# Shaping an antibody against the phosphocarrier protein HPr

A histidine sits in a loop of the HPr family phosphocarrier protein from Eubacteriales, just ahead of a helix. Arginine, lysine and methionine side chains share this surface, which is the target of the antibody Fv studied here.

Target sequence: MRQFSYKVNDKLGIHARPANALAKMAKKYECRIELKKGNEGVDMKKMMAMMKLNIHCGEAVQVVLEGADEDKAYSEVSEYFQNNI

Starting antibody: VH: EVQLVESGGGLVKPGGSLRLSCAASGFTFSDHDMHWVRQAPGKGLEWVSSIDADGDDKYYADSVKGRFTISRDNSGNSLFLQMNSLRVEDTAVYYCARLNFIDSGGDLDMIIDNWGQGTLVTVSS VL: QSVLTQTPSASGTPGQRVTISCSGSRSYIRGYPIYWFQQFPGAAPQLLIYRNDKRLSGVPARFSGSKSDTSASLAISGLRSEDEAHYYCAALDIPETKLVFGGGTKVTVL

This is the structural model for those sequences.
């Protein structure tokens, strides 16, 4: 299991563009990838589920990855957050 | 050319069943969430059901929950609506519609950009 | 269940400006992007406006959308006989994962 926390810098939060990009990225991997806001967690492979979290700029989120390919997924997803979110 | 063609409508008695189909062509069907929208004669548009691109998540209007089942066959480029326990108030033209994205510069916008021509379901004794 | 309420009809003569309104709760109208569809008799709806005021490619500039806290509007300037149709506002309710339509407005060209 891999995980990281991130404070959102994008002034629109996790809006449609990053949500779509993350969903496409997550679907490449077999592992479970969860996006969490507090105690609420959703499957990162589902764009609409991430949109429902209504994550704003300045909010902290947690990403949890668990499965055979979790290390590769962790690298790509964390890099996307650092560069785009 | 994007095409959506509905079929399977007809006349049915209350309590009966129908299965609607929507054949898709001219785009990668498996990349798109899909919707069913209906319109009773002389009335407005009413959303009925949605299914995500993978077919995993399905959503229904309260008026049809427990009676209608949405499904898709991505290898066959087809969307379906199984309608059971039909009522007179289900009488309508049923449209399938495609969810798409358009790049607005700052963000992606979700749009409903293509509709079929509809198939008529008449529920009458 | 009319989450979005439209005036049922509007009319004008050729060349006039006609405005169609779509009202709802402040949280709903302000919170969600509004779409406008045009539907000719016997035909499927067609998208005109997305995200409140964006015209889909190919939609004439005489169609314009706007939104306030509790209302969205579609305006047709320079009204033409071919604009006679039903017009529907819609919203994508992301929290409830549903698409919502207004009741529709019939535009008549006199």
């Amino acid at each position: 299991m891999r995980q990281f926390s991130y404070k959102v810098n994008d002034k629109l939060g996790i809006h449609a563009r990053p949500a779509n990009a993350l969903a496409k990225m997550a679907k490449k991997y077999e592992c479970r990838i969860e996006l969490k806001k507090g105690n609420e967690g959703v499957d990162m492979k589902k764009m609409m589920a991430m949109m429902k979290l209504n994550i704003h700029c300045g909010e902290a989120v947690q990403v949890v990855l668990e499965g055979a390919d979790e290390d590769k997924a962790y690298s790509e997803v964390s890099e996307y957050f650092q560069n785009n979110i | 050319e994007v095409q959506l063609v509905e079929s399977g409508g007809g006349l049915v008695k209350p309590g009966g069943s129908l299965r609607l189909s929507c054949a898709a062509s001219g785009f990668t069907f498996s990349d798109h969430d899909m919707h069913w929208v209906r319109q009773a004669p002389g009335k407005g548009l009413e959303w009925v059901s949605s299914i995500d691109a993978d077919g995993d998540d399905k959503y229904y209007a309260d008026s049809v929950k427990g009676r209608f089942t949405i499904s898709r066959d991505n290898s066959g480029n087809s969307l379906f609506l199984q309608m059971n326990s039909l009522r007179v108030e289900d009488t309508a033209v049923y449209y399938c519609a495609r969810l798409n994205f358009i790049d607005s510069g700052g963000d992606l916008d979700m749009i409903i950009d293509n509709w079929g021509q509809g198939t008529l379901v008449t529920v009458s004794s | 269940q009319s989450v979005l309420t439209q005036t049922p009809s509007a009319s004008g003569t050729p060349g006039q400006r006609v405005t169609i309104s779509c009202s709802g709760s402040r949280s709903y109208i302000r919170g969600y992007p509004i779409y406008w569809f045009q539907q000719f008799p016997g035909a499927a709806p067609q998208l005109l406006i997305y995200r409140n005021d964006k015209r889909l490619s190919g939609v004439p500039a005489r169609f314009s959308g706007s939104k306030s806290d509790t209302s969205a509007s579609l305006a047709i300037s320079g009204l033409r006989s071919e604009d006679e149709a039903h017009y529907y506002c819609a919203a994508l309710d992301i929290p409830e994962t549903k698409l919502v339509f207004g009741g529709g407005t019939k535009v008549t060209v006199l």

All structures and outcomes here are a model's predictions, plausible but untested by experiment. Residues are numbered sequentially along each chain, not by an antibody numbering scheme. Each candidate makes one change to the incumbent, the best design so far.

## 1. Heavy-chain Asp107 to Phe

Asp107, in CDR-H3, hydrogen-bonds to target His15 and the backbone of target Ala16 and Arg17, and rests against His15 and Ala16. If Phe is introduced, the predicted verdict for binding is impairment.

The ring reaches target Leu12, and nearby binder residues gain packing, but the hydrogen bonds disappear. Nonpolar contact apparently cannot repay that loss.

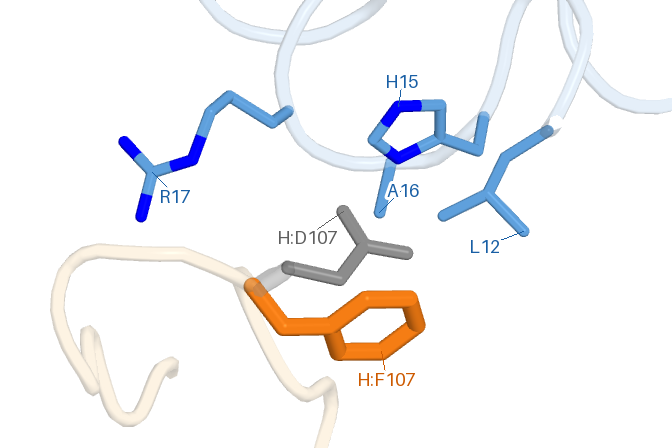
Heavy-chain Asp107 (gray) to Phe (orange), with target Leu12, His15, Ala16 and Arg17 in blue. The close-ups each come from a single predicted structure, whose polar contacts are dashed; the description keeps to bonds found in a majority of the models.

## 2. Heavy-chain Asp107 to Arg

This change reverses the charge facing target His15, Ala16 and Arg17. Note that it greatly weakens predicted affinity.

The model finds no reliable placement for this variant. Backbone NH groups at the start of a helix generally welcome a negative charge, so a long, positive side chain is probably mismatched.

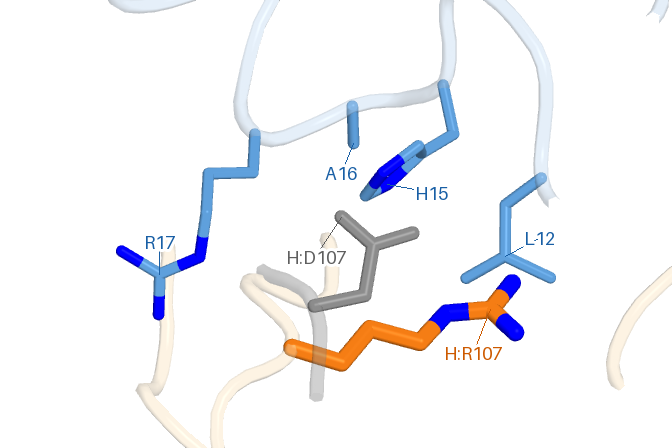
Heavy-chain Asp107 to Arg, with target Leu12, His15, Ala16 and Arg17.

## 3. Heavy-chain Asp103 to Asn

Asp103, in CDR-H3, forms a salt bridge with target Arg17. The Asn variant shows poorer modelled binding.

Asn hydrogen-bonds to that arginine, as does the backbone of heavy-chain Gly106, but neutral partners seem worth less than the charge pair.

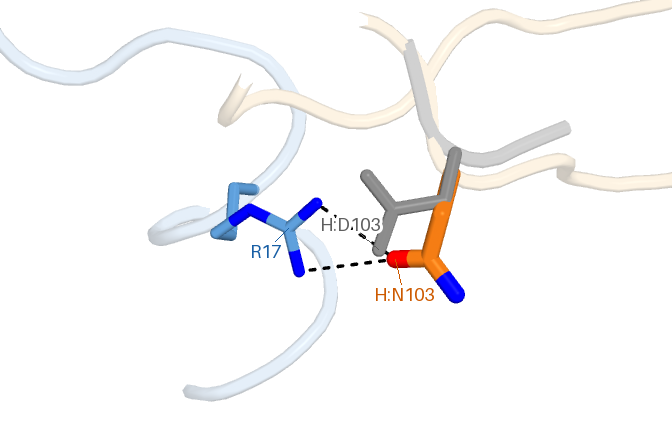
Heavy-chain Asp103 to Asn, beside target Arg17.

## 4. Heavy-chain Asp107 to Ser

Ser shortens and neutralizes the side chain that holds target His15 and the adjoining backbone. With it, the computed verdict for binding is severe impairment.

The position keeps only its own backbone's hydrogen bond to target Arg17. A small hydroxyl presumably lacks the carboxylate's reach and charge.

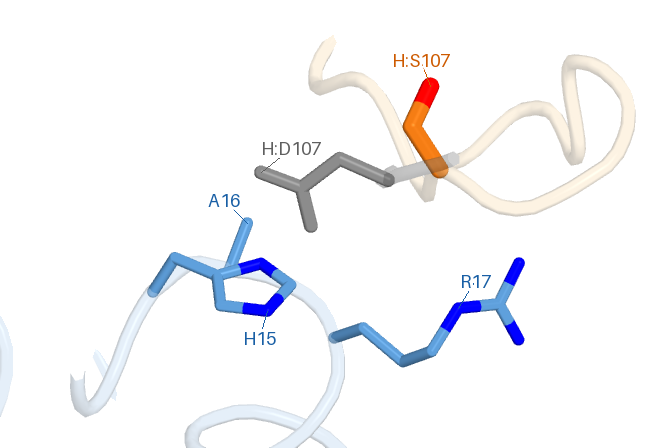
Heavy-chain Asp107 to Ser, with target His15, Ala16 and Arg17.

## 5. Heavy-chain Asp56 to Arg

Asp56, in CDR-H2, lies against target Lys46 in a salt bridge. Arg here weakens predicted affinity.

It brings positive charge close to target Lys45, and heavy-chain Asp54 loses its salt bridge to target Lys27. Trading attraction for repulsion is the likely cost.

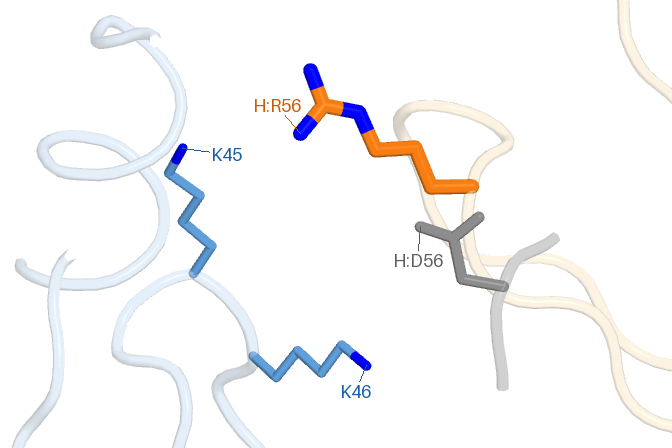
Heavy-chain Asp56 to Arg, near target Lys45 and Lys46.

## 6. Heavy-chain Leu108 to Phe

Leu108, in CDR-H3, leans on target Arg17 and Asn20. The Phe variant is expected to bind less well.

The ring adds contact with target Ala16, but heavy-chain Asp107 loses its hydrogen bond to target His15 and its packing there. The extra bulk may displace this neighbor.

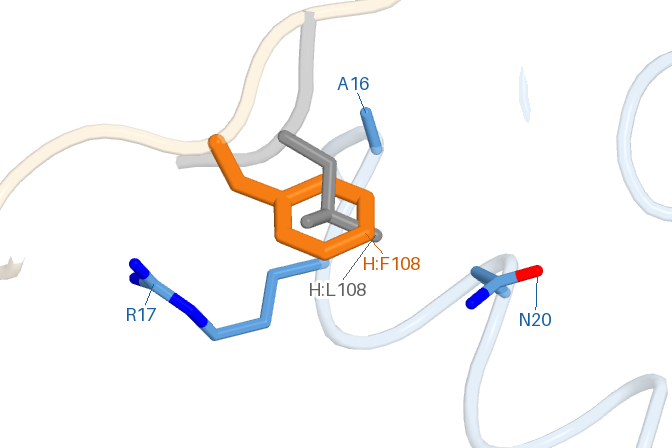
Heavy-chain Leu108 to Phe, with target Ala16, Arg17 and Asn20.

## 7. Light-chain Ile94 to Phe

Ile94, in CDR-L3, touches target Met48 and Met51. If Phe takes its place, modelled binding suffers.

Phe touches the same methionines, so the contacts do not explain the decline.

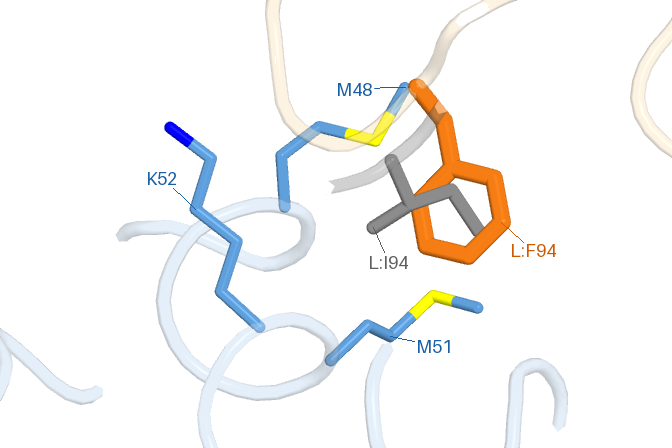
Light-chain Ile94 to Phe, with target Met48, Met51 and Lys52.

## 8. Heavy-chain Phe101 to Val

Phe101, in CDR-H3, rests on target Met47. Note that Val improves predicted affinity, making this candidate the incumbent.

Val keeps that contact while its heavy-chain neighbors adjust: Leu108 reaches target Ala16, Met110 reaches target Met47, and the Gly106 backbone replaces the Asp107 backbone in bonding to target Arg17. The salt bridge from heavy-chain Asp54 to target Lys27 is lost. A smaller side chain plausibly lets the loop settle more closely.

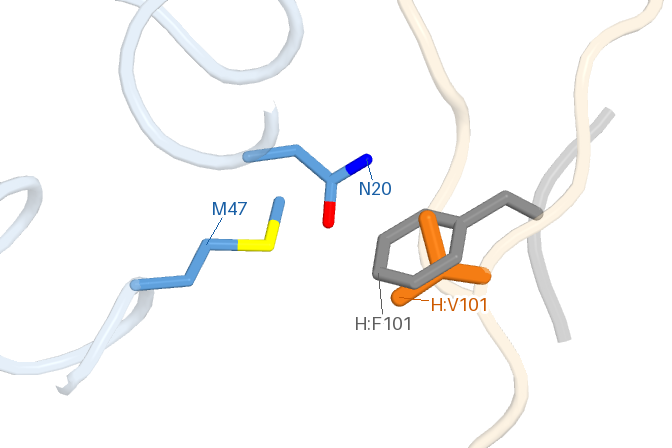
Heavy-chain Phe101 to Val, with target Asn20 and Met47.

## 9. Heavy-chain Asp107 to Asn

In the new incumbent, Asp107 still bonds to target His15 and the backbone of Ala16 and Arg17. The Asn variant shows much poorer predicted binding.

No dependable bound arrangement emerges. Because Asn nearly matches Asp in shape, the result points to the carboxylate's charge and its accepting oxygens.

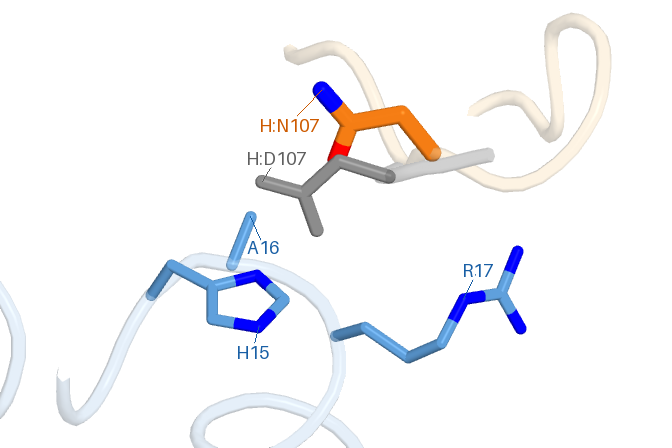
Heavy-chain Asp107 to Asn, with target His15, Ala16 and Arg17.

## 10. Heavy-chain Leu108 to Trp

Leu108 now contacts target Ala16, Arg17 and Asn20. If Trp is introduced, the expected result is a large loss of binding.

Trp gives up target Asn20. Heavy-chain Asp103 loses its salt bridge to target Arg17, and heavy-chain Asp107 its hydrogen bond to target His15. The big ring seems to disturb the loop more than a new salt bridge, from heavy-chain Asp31 to target Lys24, can offset.

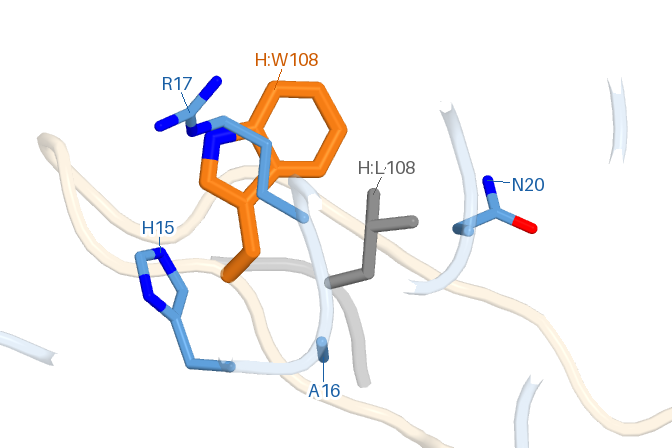
Heavy-chain Leu108 to Trp, with target His15, Ala16, Arg17 and Asn20.

## 11. Heavy-chain Val101 to Trp

Val101 sits against target Met47. Trp here weakens computed affinity.

It also reaches target Ala16 and Met48, but heavy-chain Met110 loses target Met47 and Met51, and heavy-chain Gly106 releases target Arg17. The ring probably gains contact at its neighbors' expense.

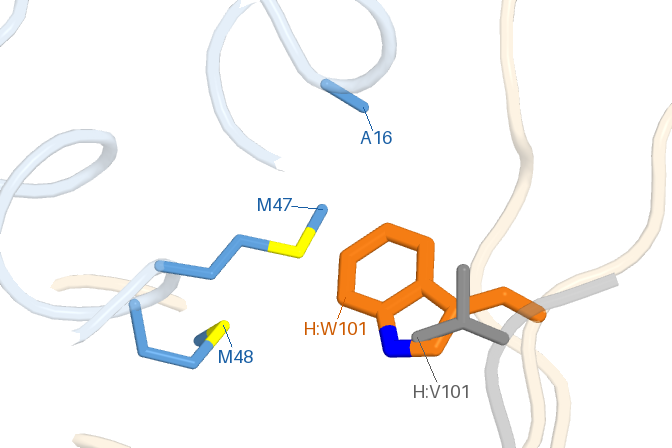
Heavy-chain Val101 to Trp, with target Ala16, Met47 and Met48.

## 12. Heavy-chain Met110 to Tyr

Met110, in CDR-H3, lies across target Met47, Met48 and Met51. The Tyr variant shows poorer binding in the model.

Tyr keeps these partners and adds target Ala16, so contacts alone give no explanation. Flexible Met may simply fit this patch better than a rigid ring.

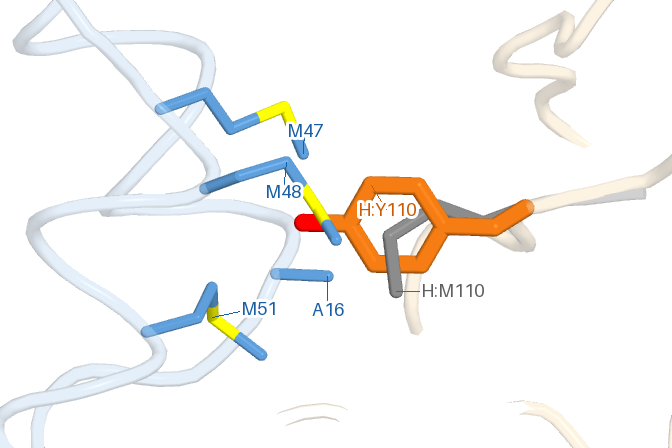
Heavy-chain Met110 to Tyr, with target Ala16, Met47, Met48 and Met51.

## 13. Heavy-chain Leu108 to Glu

Glu puts a charge where Leu meets target Ala16, Arg17 and Asn20. The predicted verdict for binding is severe impairment.

The model cannot place this variant with confidence. Despite the target arginine nearby, the position seems to call for nonpolar packing, and Glu might also repel heavy-chain Asp107.

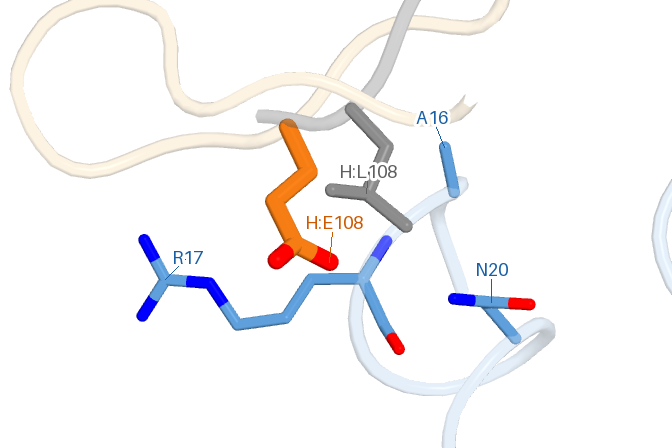
Heavy-chain Leu108 to Glu, with target Ala16, Arg17 and Asn20.

## 14. Heavy-chain Leu108 to Tyr

Tyr brings a hydroxyl-bearing ring to Leu's spot against target Ala16, Arg17 and Asn20. Note that it sharply weakens modelled affinity.

There is no trustworthy geometry to inspect, but excess bulk would agree with the Phe and Trp results here.

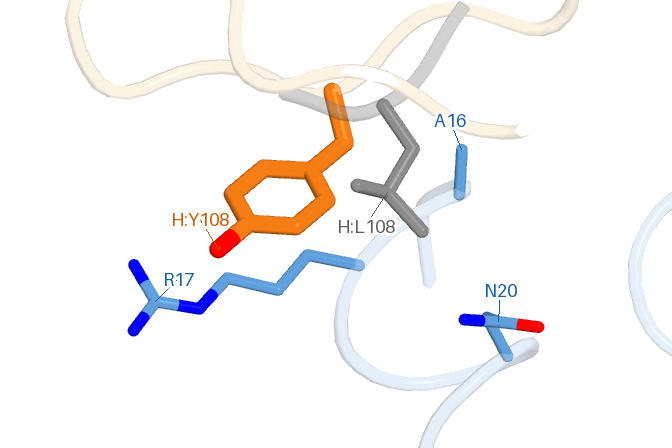
Heavy-chain Leu108 to Tyr, with target Ala16, Arg17 and Asn20.

## 15. Light-chain Pro95 to Arg

Pro95, in CDR-L3, only grazes target Lys52. The Arg variant shows better predicted binding and becomes the incumbent, retaining heavy-chain Val101.

Arg lies against target Asn54, in a loop, and hydrogen-bonds to it. The benefit likely comes from reaching a new partner while leaving the rest of the interface intact.

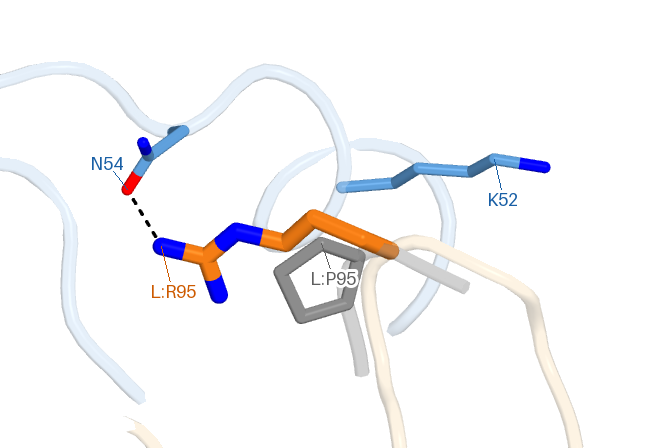
Light-chain Pro95 to Arg, with target Lys52 and Asn54.

## 16. Heavy-chain Leu108 to Ile

Ile moves the branch point of the side chain touching target Ala16, Arg17 and Asn20. If it is introduced, computed binding declines.

Those contacts persist, but heavy-chain Asp107 loses its packing with target His15 and its bond to the target Ala16 backbone. Branching nearer the main chain may nudge the aspartate aside, suggesting that shape matters as well as size.

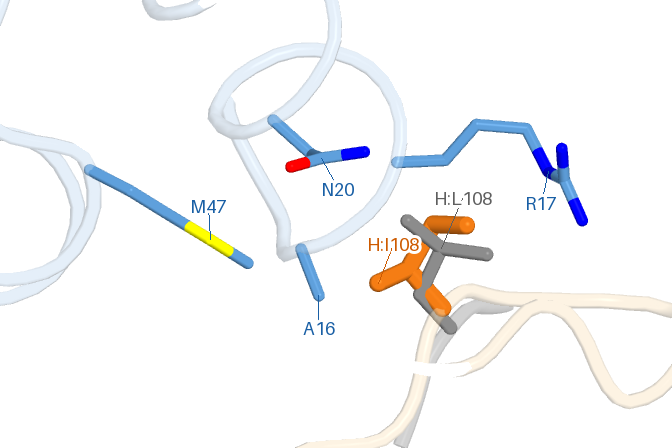
Heavy-chain Leu108 to Ile, with target Ala16, Arg17, Asn20 and Met47.

## 17. Heavy-chain Asp107 to Trp

Trp puts an indole in place of the carboxylate bonded to target His15 and the adjoining backbone. This greatly weakens expected affinity.

The bound structure is left uncertain. As with every replacement tried here, the missing carboxylate is the likely cause, although the contacts do not establish why Phe costs less than the others.

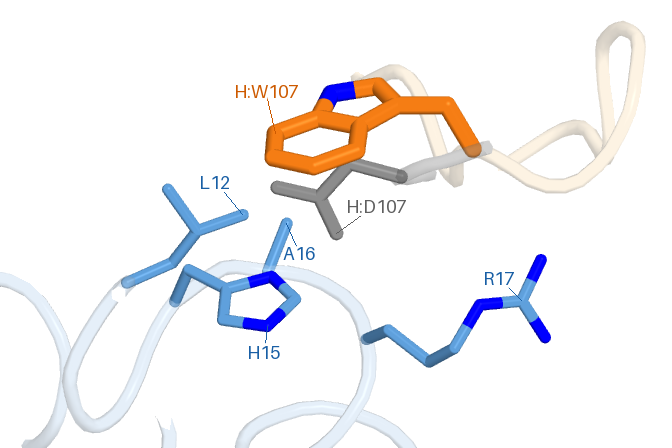
Heavy-chain Asp107 to Trp, with target Leu12, His15, Ala16 and Arg17.

## The resulting design

Candidate 15 is the best overall, combining heavy-chain Phe101 to Val with light-chain Pro95 to Arg. It is predicted to bind far better than the starting antibody, and its interface is modelled with confidence.

Final antibody: VH: EVQLVESGGGLVKPGGSLRLSCAASGFTFSDHDMHWVRQAPGKGLEWVSSIDADGDDKYYADSVKGRFTISRDNSGNSLFLQMNSLRVEDTAVYYCARLNVIDSGGDLDMIIDNWGQGTLVTVSS VL: QSVLTQTPSASGTPGQRVTISCSGSRSYIRGYPIYWFQQFPGAAPQLLIYRNDKRLSGVPARFSGSKSDTSASLAISGLRSEDEAHYYCAALDIRETKLVFGGGTKVTVL

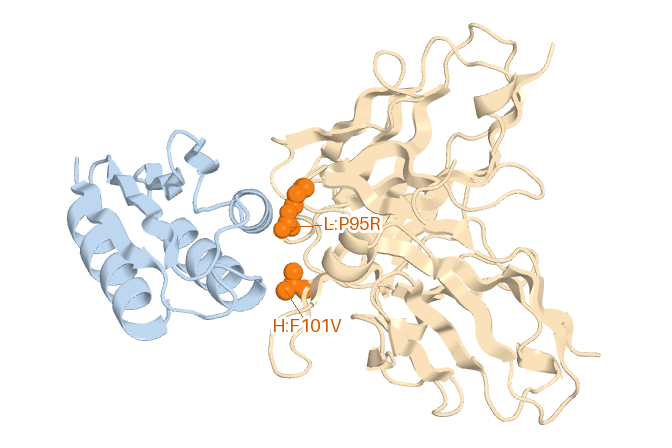
The final complex, with the target pale blue, the antibody pale orange and the changed side chains as orange spheres.

## What this target wants from a binder

The predictions favor an aspartate at heavy-chain 107, holding target His15 and the start of the following helix. Beside it they favor leucine at heavy-chain 108 over aromatic, acidic or differently branched alternatives. They also favor acids opposite the target's basic residues: heavy-chain Asp103 for Arg17, and heavy-chain Asp56 for Lys46, joined in the final model by heavy-chain Asp52, Asp54 and Asp57.

Over target Met47, Met48 and Met51, the preferred side chains are nonpolar and nonaromatic: heavy-chain Val101 and Met110 and light-chain Ile94, with light-chain Leu92 also in contact. Nearby, light-chain Arg95 and Thr97 supply hydrogen bonds to target Asn54 and Lys52, respectively.

The predictions argue against neutralizing or reversing the interface aspartates, and against adding rings merely to touch more surface. They favor changes that let neighboring residues settle or that reach an unused partner.